The target is the protein with UniProt accession A7UA95.

Target sequence: ASLSLLSISDLVPDLQFIFFWMSNAIEILYFIQQKSPAYMQTIELMDDKAGSKESLLSATISANEEAMTILEEVIMYTFQQCVYYITKTLYVVLPGLLDCNPFGTEPSSEQCRRAAGVCVCAVCVMPEAVRRVVSVFQTTSDLLQQYQVHSEIQSQMFAYLFFFTNVSLFNQLIDKGPARGWFQRSRVLQIQASVKILLDWAKGAGHNHLAQKFFAKFCSTVTILASPPQQLSQMSWKALCAEHPSLKPVQLHRILTQYQLMAELGPLPIWQPSSEDEAYIYRTVDLLESFENH

Starting minibinder sequence: SMTYYVIIRTDNPEDLERIAERLRELAREMGLRVEEVVRTGDTLIVYIKGTPEQVERFRREVEEWLKSQGIDARVVVLEV

Backbone model:
């Protein structure tokens, strides 16, 4: 109920606290891992006058193992809390990408002034709906950099955020698209342009590979839907599967069905599923994606 | 060869048909592949394939033509 009132900026103080402790735990864990062999080596070189060398070694190993276990739990817990806060915000703002018009957004008068009757803007002004989504990703990036969170953890966080974005947009499009008119030709092109803005952010932020991997299903869906009818009608079912391996047969079938309705095309023999896929196009349990990752 | 949207928005939607005819003509003259022209409201979206140099030249020619016709329009090019 209160999720619609939260913005990422309202969550920054809580995220700062969580990132602070996550970063500290990571740094301590890394220190133990890097220095433990040298310390163990120092113990091995000690003069064993009272026979205590073996006892000290055993106690050090036990203490290190216990400390690393605790730190790993802290890291996991703080990571999960960050993701929880961020995805609650992201869930609220993502649907706007499907309804906005990136082609119709007027730039501010300062950035794109009309001169001699033609306004030329080298950079398309970001629609508010897209800005809200990008702001979540950008704020997350800024906080991770501010607290110098280890790059592997940053990558895992963005991988999950792209996965979450993928599932949320795909499910909304498939489930609500017919009623909302989101499969109409001009709307599909607008959605593609909005997605391009987010993908450009990901590329500029150094996360292109994560977006390509974890945002693949929605991007493939939009790519198919945006394809001109003359081009798409020449691609066989097998060719489409090969081009878009992220799509399950039931999902590809549904996308092509919506495309046929929008383009006013009859059934095309070239789009008949392969024999091995034919049974799978009716598996409605596989139509929508789960937010739960293995 | 890359895919681009050339988006043209005008204050006078009645000009869009004339703009679309010119865009198709100009693209043909320049050897650009126009995959689709989509009209919605006051906006024309042209889905074309070409080299970046061809598309930049196309954009400039469109802007010059719009200026010569006194058409008040905004032109944006996006790579897809």
């Amino acid at each position: 109920a209160s999720l619609s009132l939260l913005s990422i900026s309202d969550l920054v103080p809580d995220l700062q606290f969580i990132f602070f402790w996550m970063s500290n735990a990571i740094e301590i864990l890394y220190f133990i891992q890097q220095k433990s062999p040298a310390y163990m080596q120092t113990i091995e070189l000690m003069d064993d006058k009272a026979g205590s060398k073996e006892s000290l070694l055993s106690a050090t190993i036990s203490a290190n193992e216990e400390a690393m276990t605790i730190l790993e739990e802290v890291i996991m817990y703080t990571f999960q809390q960050c993701v929880y806060y961020i995805t609650k915000t992201l869930y609220v703002v993502l649907p706007g990408l499907l309804d906005c018009n990136p082609f119709g957004t007027e730039p501010s008068s300062e950035q794109c002034r009309r001169a001699a009757g033609v306004c030329v803007c080298a950079v398309c002004v970001m629609p508010e709906a897209v800005r809200r989504v990008v702001s979540v990703f950008q704020t997350t990036s800024d906080l991770l950099q501010q607290y110098q969170v280890h790059s592997e953890i940053q990558s895992q966080m963005f991988a999950y955020l792209f996965f979450f974005t993928n599932v949320s947009l795909f499910n909304q499009l498939i489930d609500k698209g017919p009623a909302r008119g989101w499969f109409q030709r001009s709307r599909v092109l607008q959605i593609q342009a909005s997605v391009k803005i987010l993908l450009d952010w990901a590329k500029g932020a150094g996360h292109n590979h994560l977006a390509q991997k974890f945002f693949a299903k929605f991007c493939s869906t939009v790519t198919i839907l945006a394809s001109p009818p003359q081009q798409l009608s020449q691609m066989s079912w097998k060719a489409l599967c090969a081009e878009h391996p992220s799509l399950k047969p039931v999902q590809l079938h549904r996308i092509l069905t919506q495309y046929q309705l929008m383009a006013e095309l009859g059934p095309l023999p070239i789009w008949q599923p392969s024999s091995e896929d034919e049974a799978y196009i009716y598996r409605t349990v596989d139509l929508l994606e789960s937010f739960e990752n293995h | 060869s890359m895919t681009y949207y050339v988006i043209i928005r005008t204050d006078n939607p009645e000009d869009l048909e004339r703009i679309a005819e010119r865009l198709r003509e100009l693209a043909r003259e320049m050897g650009l592949r126009v995959e689709e022209v989509v009209r919605t409201g006051d906006t024309l979206i042209v889905y074309i394939k070409g080299t970046p140099e061809q598309v930049e030249r196309f954009r400039r020619e469109v802007e010059e033509w719009l200026k010569s016709q006194g058409i008040d329009a905004r032109v944006v090019v996006l790579e897809v």

Every structure and every shift in binding described here is a computed prediction, not a measurement.

Trial 1. Do the binder changes D11L/E63W/R74L/V75M/L78Y damage binding to the target?

Result: They do; predicted binding suffers, and the starting sequence remains the working design. Originally, binder D11 forms a salt bridge with target R114, and binder R74 hydrogen-bonds to the backbone of target T105. Leucine side chains can do neither. The changes at 63 and 78 also add bulk beside target V120 and A193. The variant cannot be placed reliably on the target, so the cause stays uncertain.

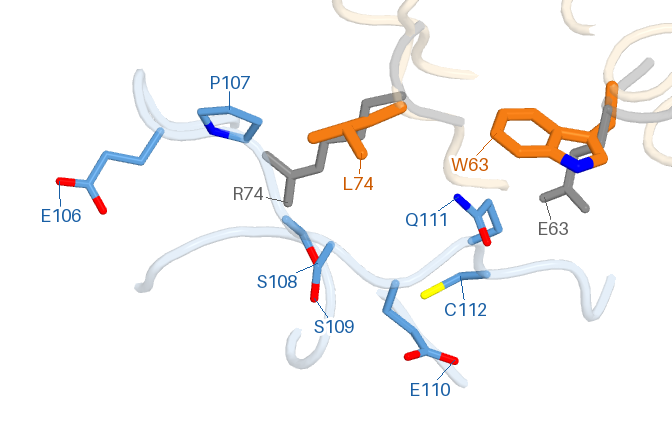
R74L and E63W with target residues E106 through C112, showing old side chains in gray, new ones in orange and the target's in blue. Dashes in these pictures mark polar contacts in a single prediction; some don't hold up in repeat predictions, and the text doesn't count them.

Trial 2. After D11Y/E35S/V38F/D72Y/E79D, does the binder hold the target more or less avidly?

Result: Less avidly, the prediction suggests, and the changes are dropped. Binder loop residues D11 and D72 both pair with target R114, and tyrosine removes their charge. On binder strand 2, phenylalanine may crowd the spot where V38 meets target S186 and L189. Without a dependable model of this complex, both explanations are guesses.

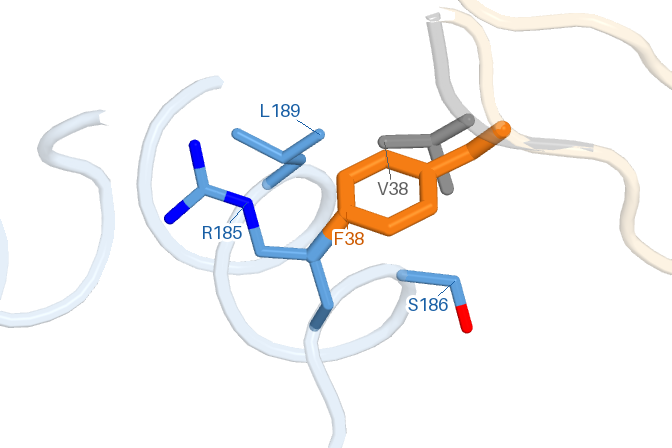
V38F beside target R185, S186 and L189.

Trial 3. Would V38L/T40Q/T43Y/I45Y/Y47I disrupt binding to the target?

Result: No, it greatly enhances predicted binding, and this becomes the working design. On binder strand 3, T43 only grazes target F103, whereas Y43 rests against it and hydrogen-bonds to target N101. Binder Y45 keeps isoleucine's contacts with target F103 and L189, reaches S186 and adds a hydrogen bond to Q190. Tyrosine plausibly suits both sites because its ring covers nonpolar surface while its hydroxyl finds a polar partner.

Binder residue 38 trades target L189 for R185, residue 47 shifts from target P228 to L189, and Q40 hydrogen-bonds to target S186. The changes arrive together, so none can claim the gain alone.

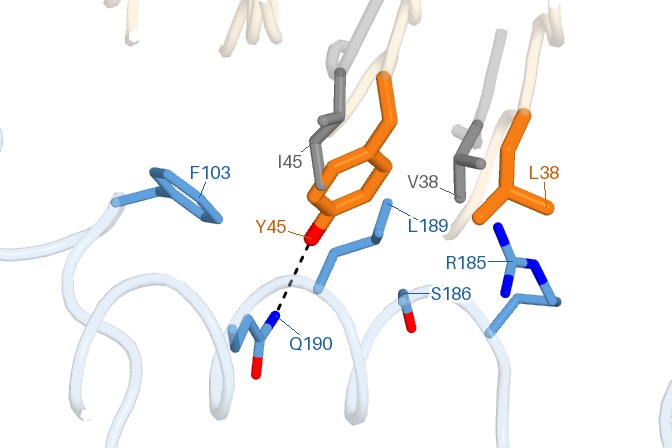
I45Y and V38L among target F103, R185, S186, L189 and Q190.

Trial 4. If we make L38I/Q40E/R74T, do we lose affinity?

Result: No, predicted affinity is kept, but the working design stays as it is. Binder I38 still touches target R185, and E40 preserves the hydrogen bond to target S186. On binder strand 4, the short T74 gives up arginine's hydrogen bonds to the backbone of target F103 and T105, along with its contact with P107. The contacts do not explain why this costs so little.

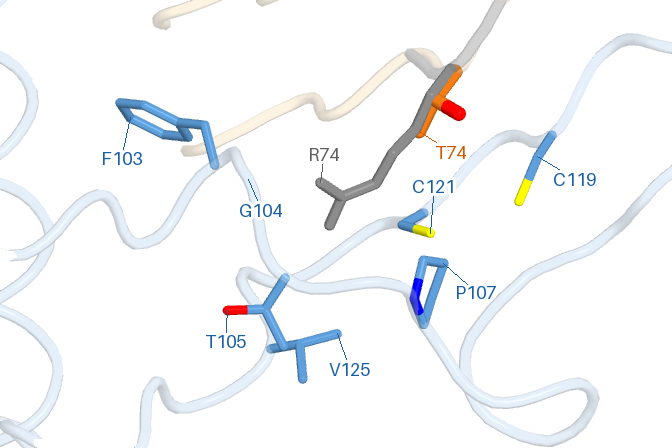
R74T near target F103, T105, P107 and C119.

Trial 5. Does Q40T damage binding to the target?

Result: It doesn't; modelled binding is stable, and the working design keeps Q40. Threonine, the starting residue here, loses the hydrogen bond to target S186 and only brushes that serine. This suggests that glutamine contributes little to the gain in trial 3.

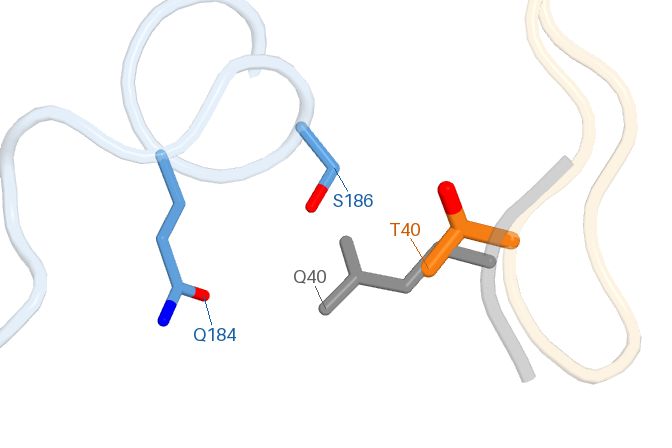
Q40T beside target Q184 and S186.

Trial 6. After K49T/L78F, does the binder bind more or less avidly?

Result: More avidly, by prediction, and both changes enter the working design. On binder strand 4, L78 lies against target C124, A193 and K196. F78 keeps these neighbours and also reaches target F103, so its ring may fill this largely nonpolar site better. On binder strand 3, K49 scarcely meets target Q231, and T49 has no lasting partner. The contacts point toward F78, although neither change is tested alone.

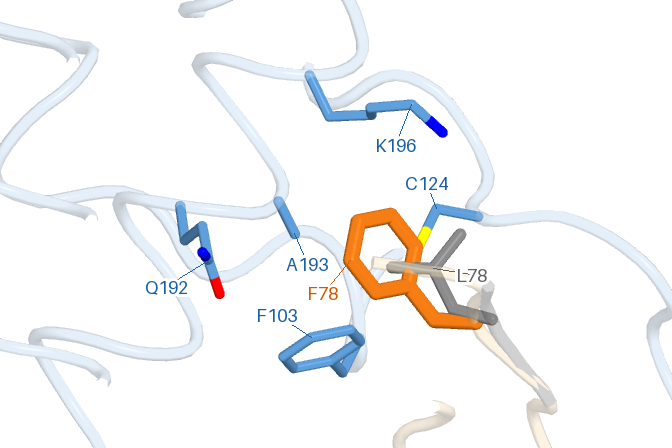
L78F among target F103, C124, A193 and K196.

Trial 7. Would I7V/Q40E disrupt binding to the target?

Result: No, computed binding looks undisturbed, and the pair is not carried forward. On binder strand 1, valine is a carbon smaller than isoleucine yet still meets target F103. Glutamate, much like glutamine in shape, keeps the hydrogen bond to target S186.

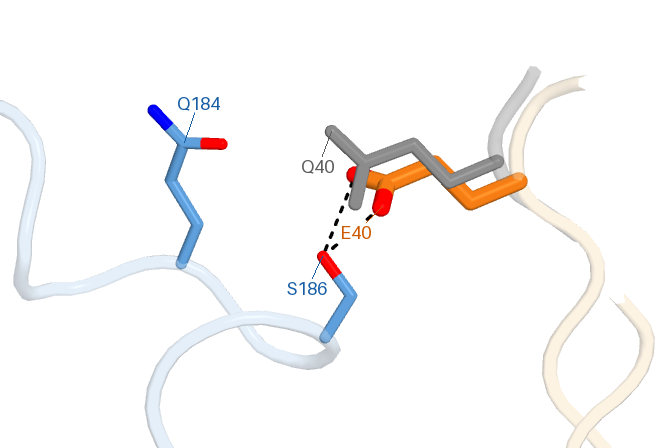
Q40E with target Q184 and S186.

Trial 8. If we make R59E/K67E, do we lose affinity?

Result: No, affinity is expected to hold, and the working design is unchanged. Both changes reverse a charge on binder helix 2. Residue 59 stays against target V120 and gains a salt bridge with target R113, while residue 67 keeps target A115 and A116 but loses V118. Gains and losses may cancel, or the salt bridge may be worth little in competition with water.

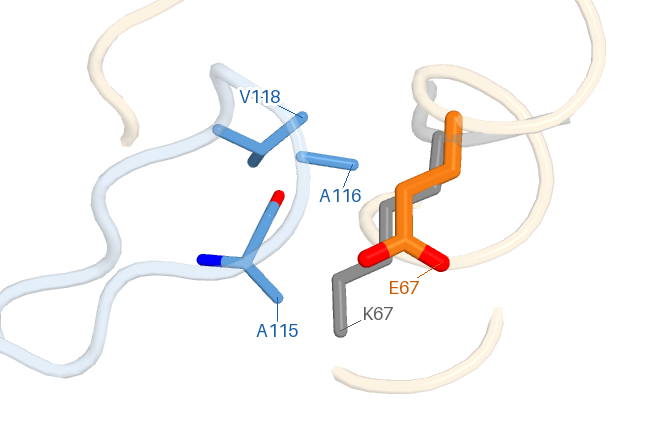
K67E near target A115, A116 and V118.

Trial 9. Does Q40E on its own damage binding?

Result: It doesn't; predicted binding is steady, and Q40 stays. Binder E40 hydrogen-bonds to target S186 as glutamine does, with less packing against it. A negative charge here seems neither to help nor to hurt.

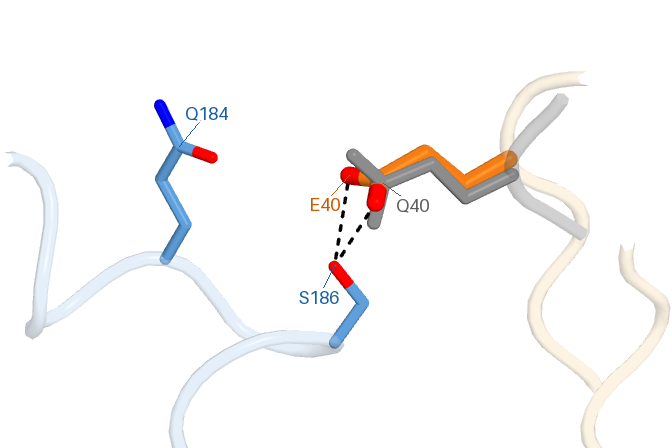
Q40E next to target Q184 and S186.

Trial 10. After I47Y/V75T/F78W, is the target bound more or less avidly?

Result: Far less avidly, according to the prediction, and the changes are discarded. Binder I47 lightly touches target L189 and P228, whereas Y47 lies against S227 and P228. The larger binder W78 reaches target I197 but loses C124. Binder V75 pairs backbone to backbone with target C119 and C121, and T75 keeps only the link to C119. Bulkier rings may shift the binder, or polar threonine may unsettle the strand pairing; the trial cannot separate these effects.

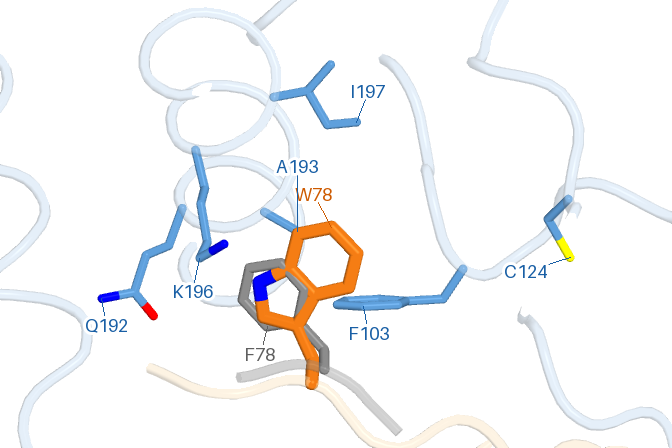
F78W among target F103, C124, A193, K196 and I197.

Trial 11. Would I7V/Q40T disrupt binding to the target?

Result: No, it slightly enhances predicted binding, and the working design takes both changes. Binder V7 retains the contact with target F103, while T40 gives up the hydrogen bond to target S186. Elsewhere, binder Y5 gains target F103, and binder F78 gains target I197. Smaller side chains may let the surfaces settle together, but Q40T alone and I7V with Q40E are neutral in earlier trials, so this reading is tentative.

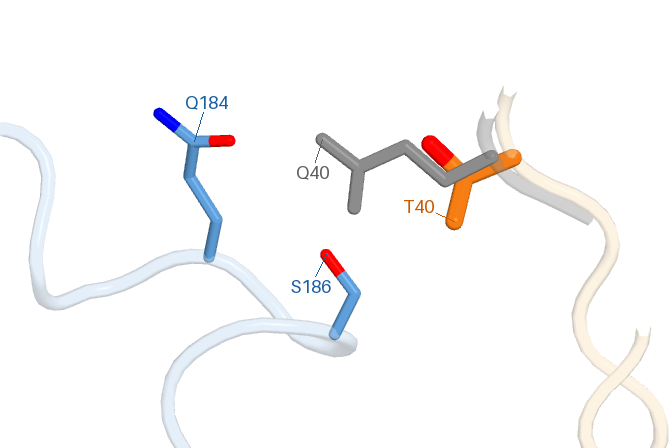
Q40T alongside target Q184 and S186.

Trial 12. If we make L38I/T40E/I47V, do we lose affinity?

Result: No, computed affinity is about the same, and the working design stands. Binder I38 keeps target R185 and exchanges S186 for L189, while the shorter binder V47 draws away from that same leucine, so one may compensate for the other. Binder E40 restores a hydrogen bond to target S186, again without evident benefit.

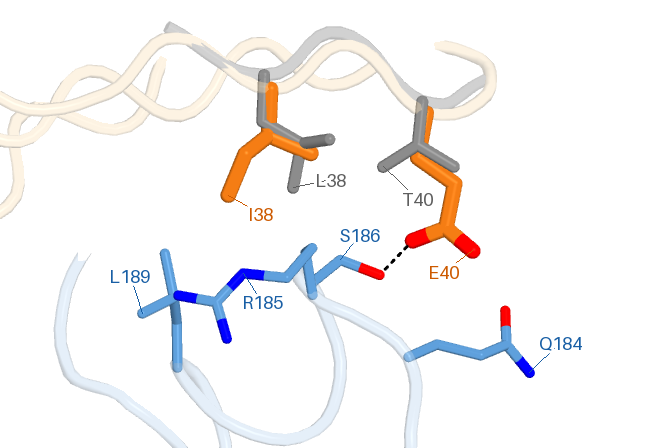
L38I and T40E near target Q184, R185, S186 and L189.

Trial 13. Does V7W damage binding to the target?

Result: It does; modelled binding suffers, and V7 stays. Tryptophan touches target F103, as valine does, and extends to target G104. However, binder Y43 loses both its contact with F103 and its hydrogen bond to target N101. The large ring probably crowds out a useful neighbour.

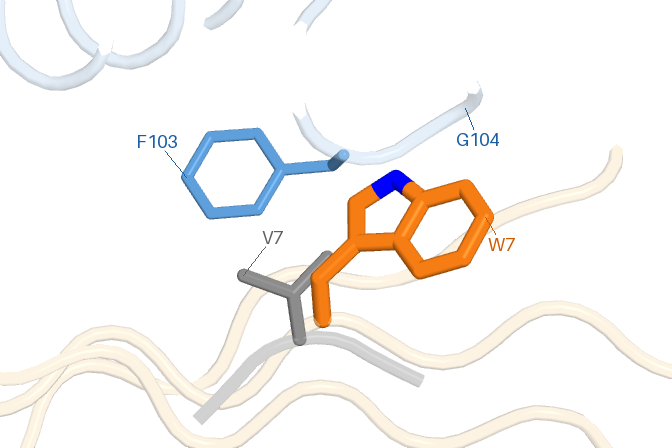
V7W against target F103 and G104.

Trial 14. After V7I, does the binder bind more or less avidly?

Result: Apparently neither; predicted binding looks unchanged, and V7 is retained. Either side chain rests on target F103. Binder Y43 loses its hydrogen bond to target N101 here too, which suggests that this loss alone does not account for the tryptophan result.

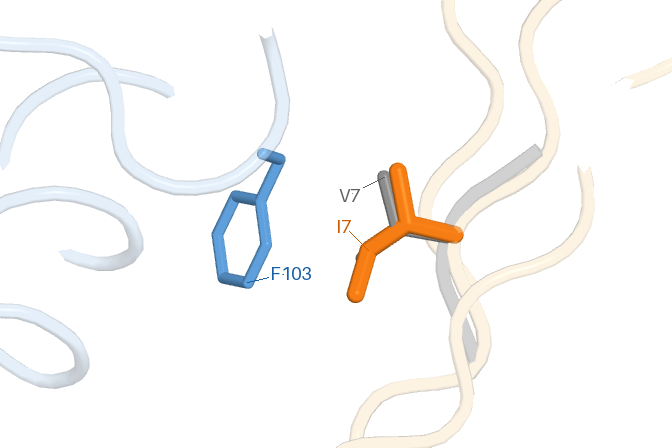
V7I against target F103.

The best design overall comes from trial 11 and is predicted to bind far better than the start. It carries I7V/V38L/T43Y/I45Y/Y47I/K49T/L78F, with position 40 back at threonine.

Final sequence: SMTYYVVIRTDNPEDLERIAERLRELAREMGLRVEEVLRTGDYLYVIITGTPEQVERFRREVEEWLKSQGIDARVVVFEV

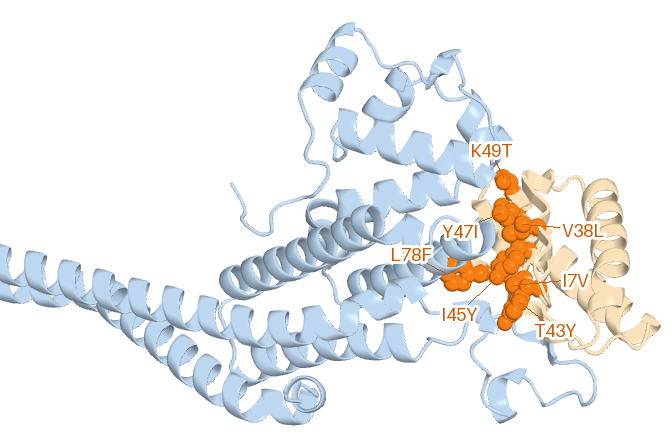
The final complex, with the target in pale blue, the binder in pale orange and side chains that differ from the start as orange spheres.

The predictions favor a binder that surrounds target F103 with well-fitted nonpolar and aromatic side chains: tyrosine at 5, valine or isoleucine at 7, valine at 76 and phenylalanine at 78. Tyrosines at 43 and 45 join this cluster while hydrogen-bonding to target N101 and Q190. Moderate aliphatic side chains at 38 and 47 suit the target helix bearing R185 and L189.

The favored design also pairs its strand 4 backbone, at A73 and V75, with target C119 and C121. Peripheral positions look more forgiving: binder position 40 accepts threonine, glutamine or glutamate, and 59 and 67 together tolerate reversed charges. The predictions argue against tryptophan at 7. Less certainly, since these are tried only in groups, they disfavor phenylalanine at 38, tyrosine at 47, tyrosine or tryptophan at 78, replacing V75, and removing the binder aspartates that face target R114.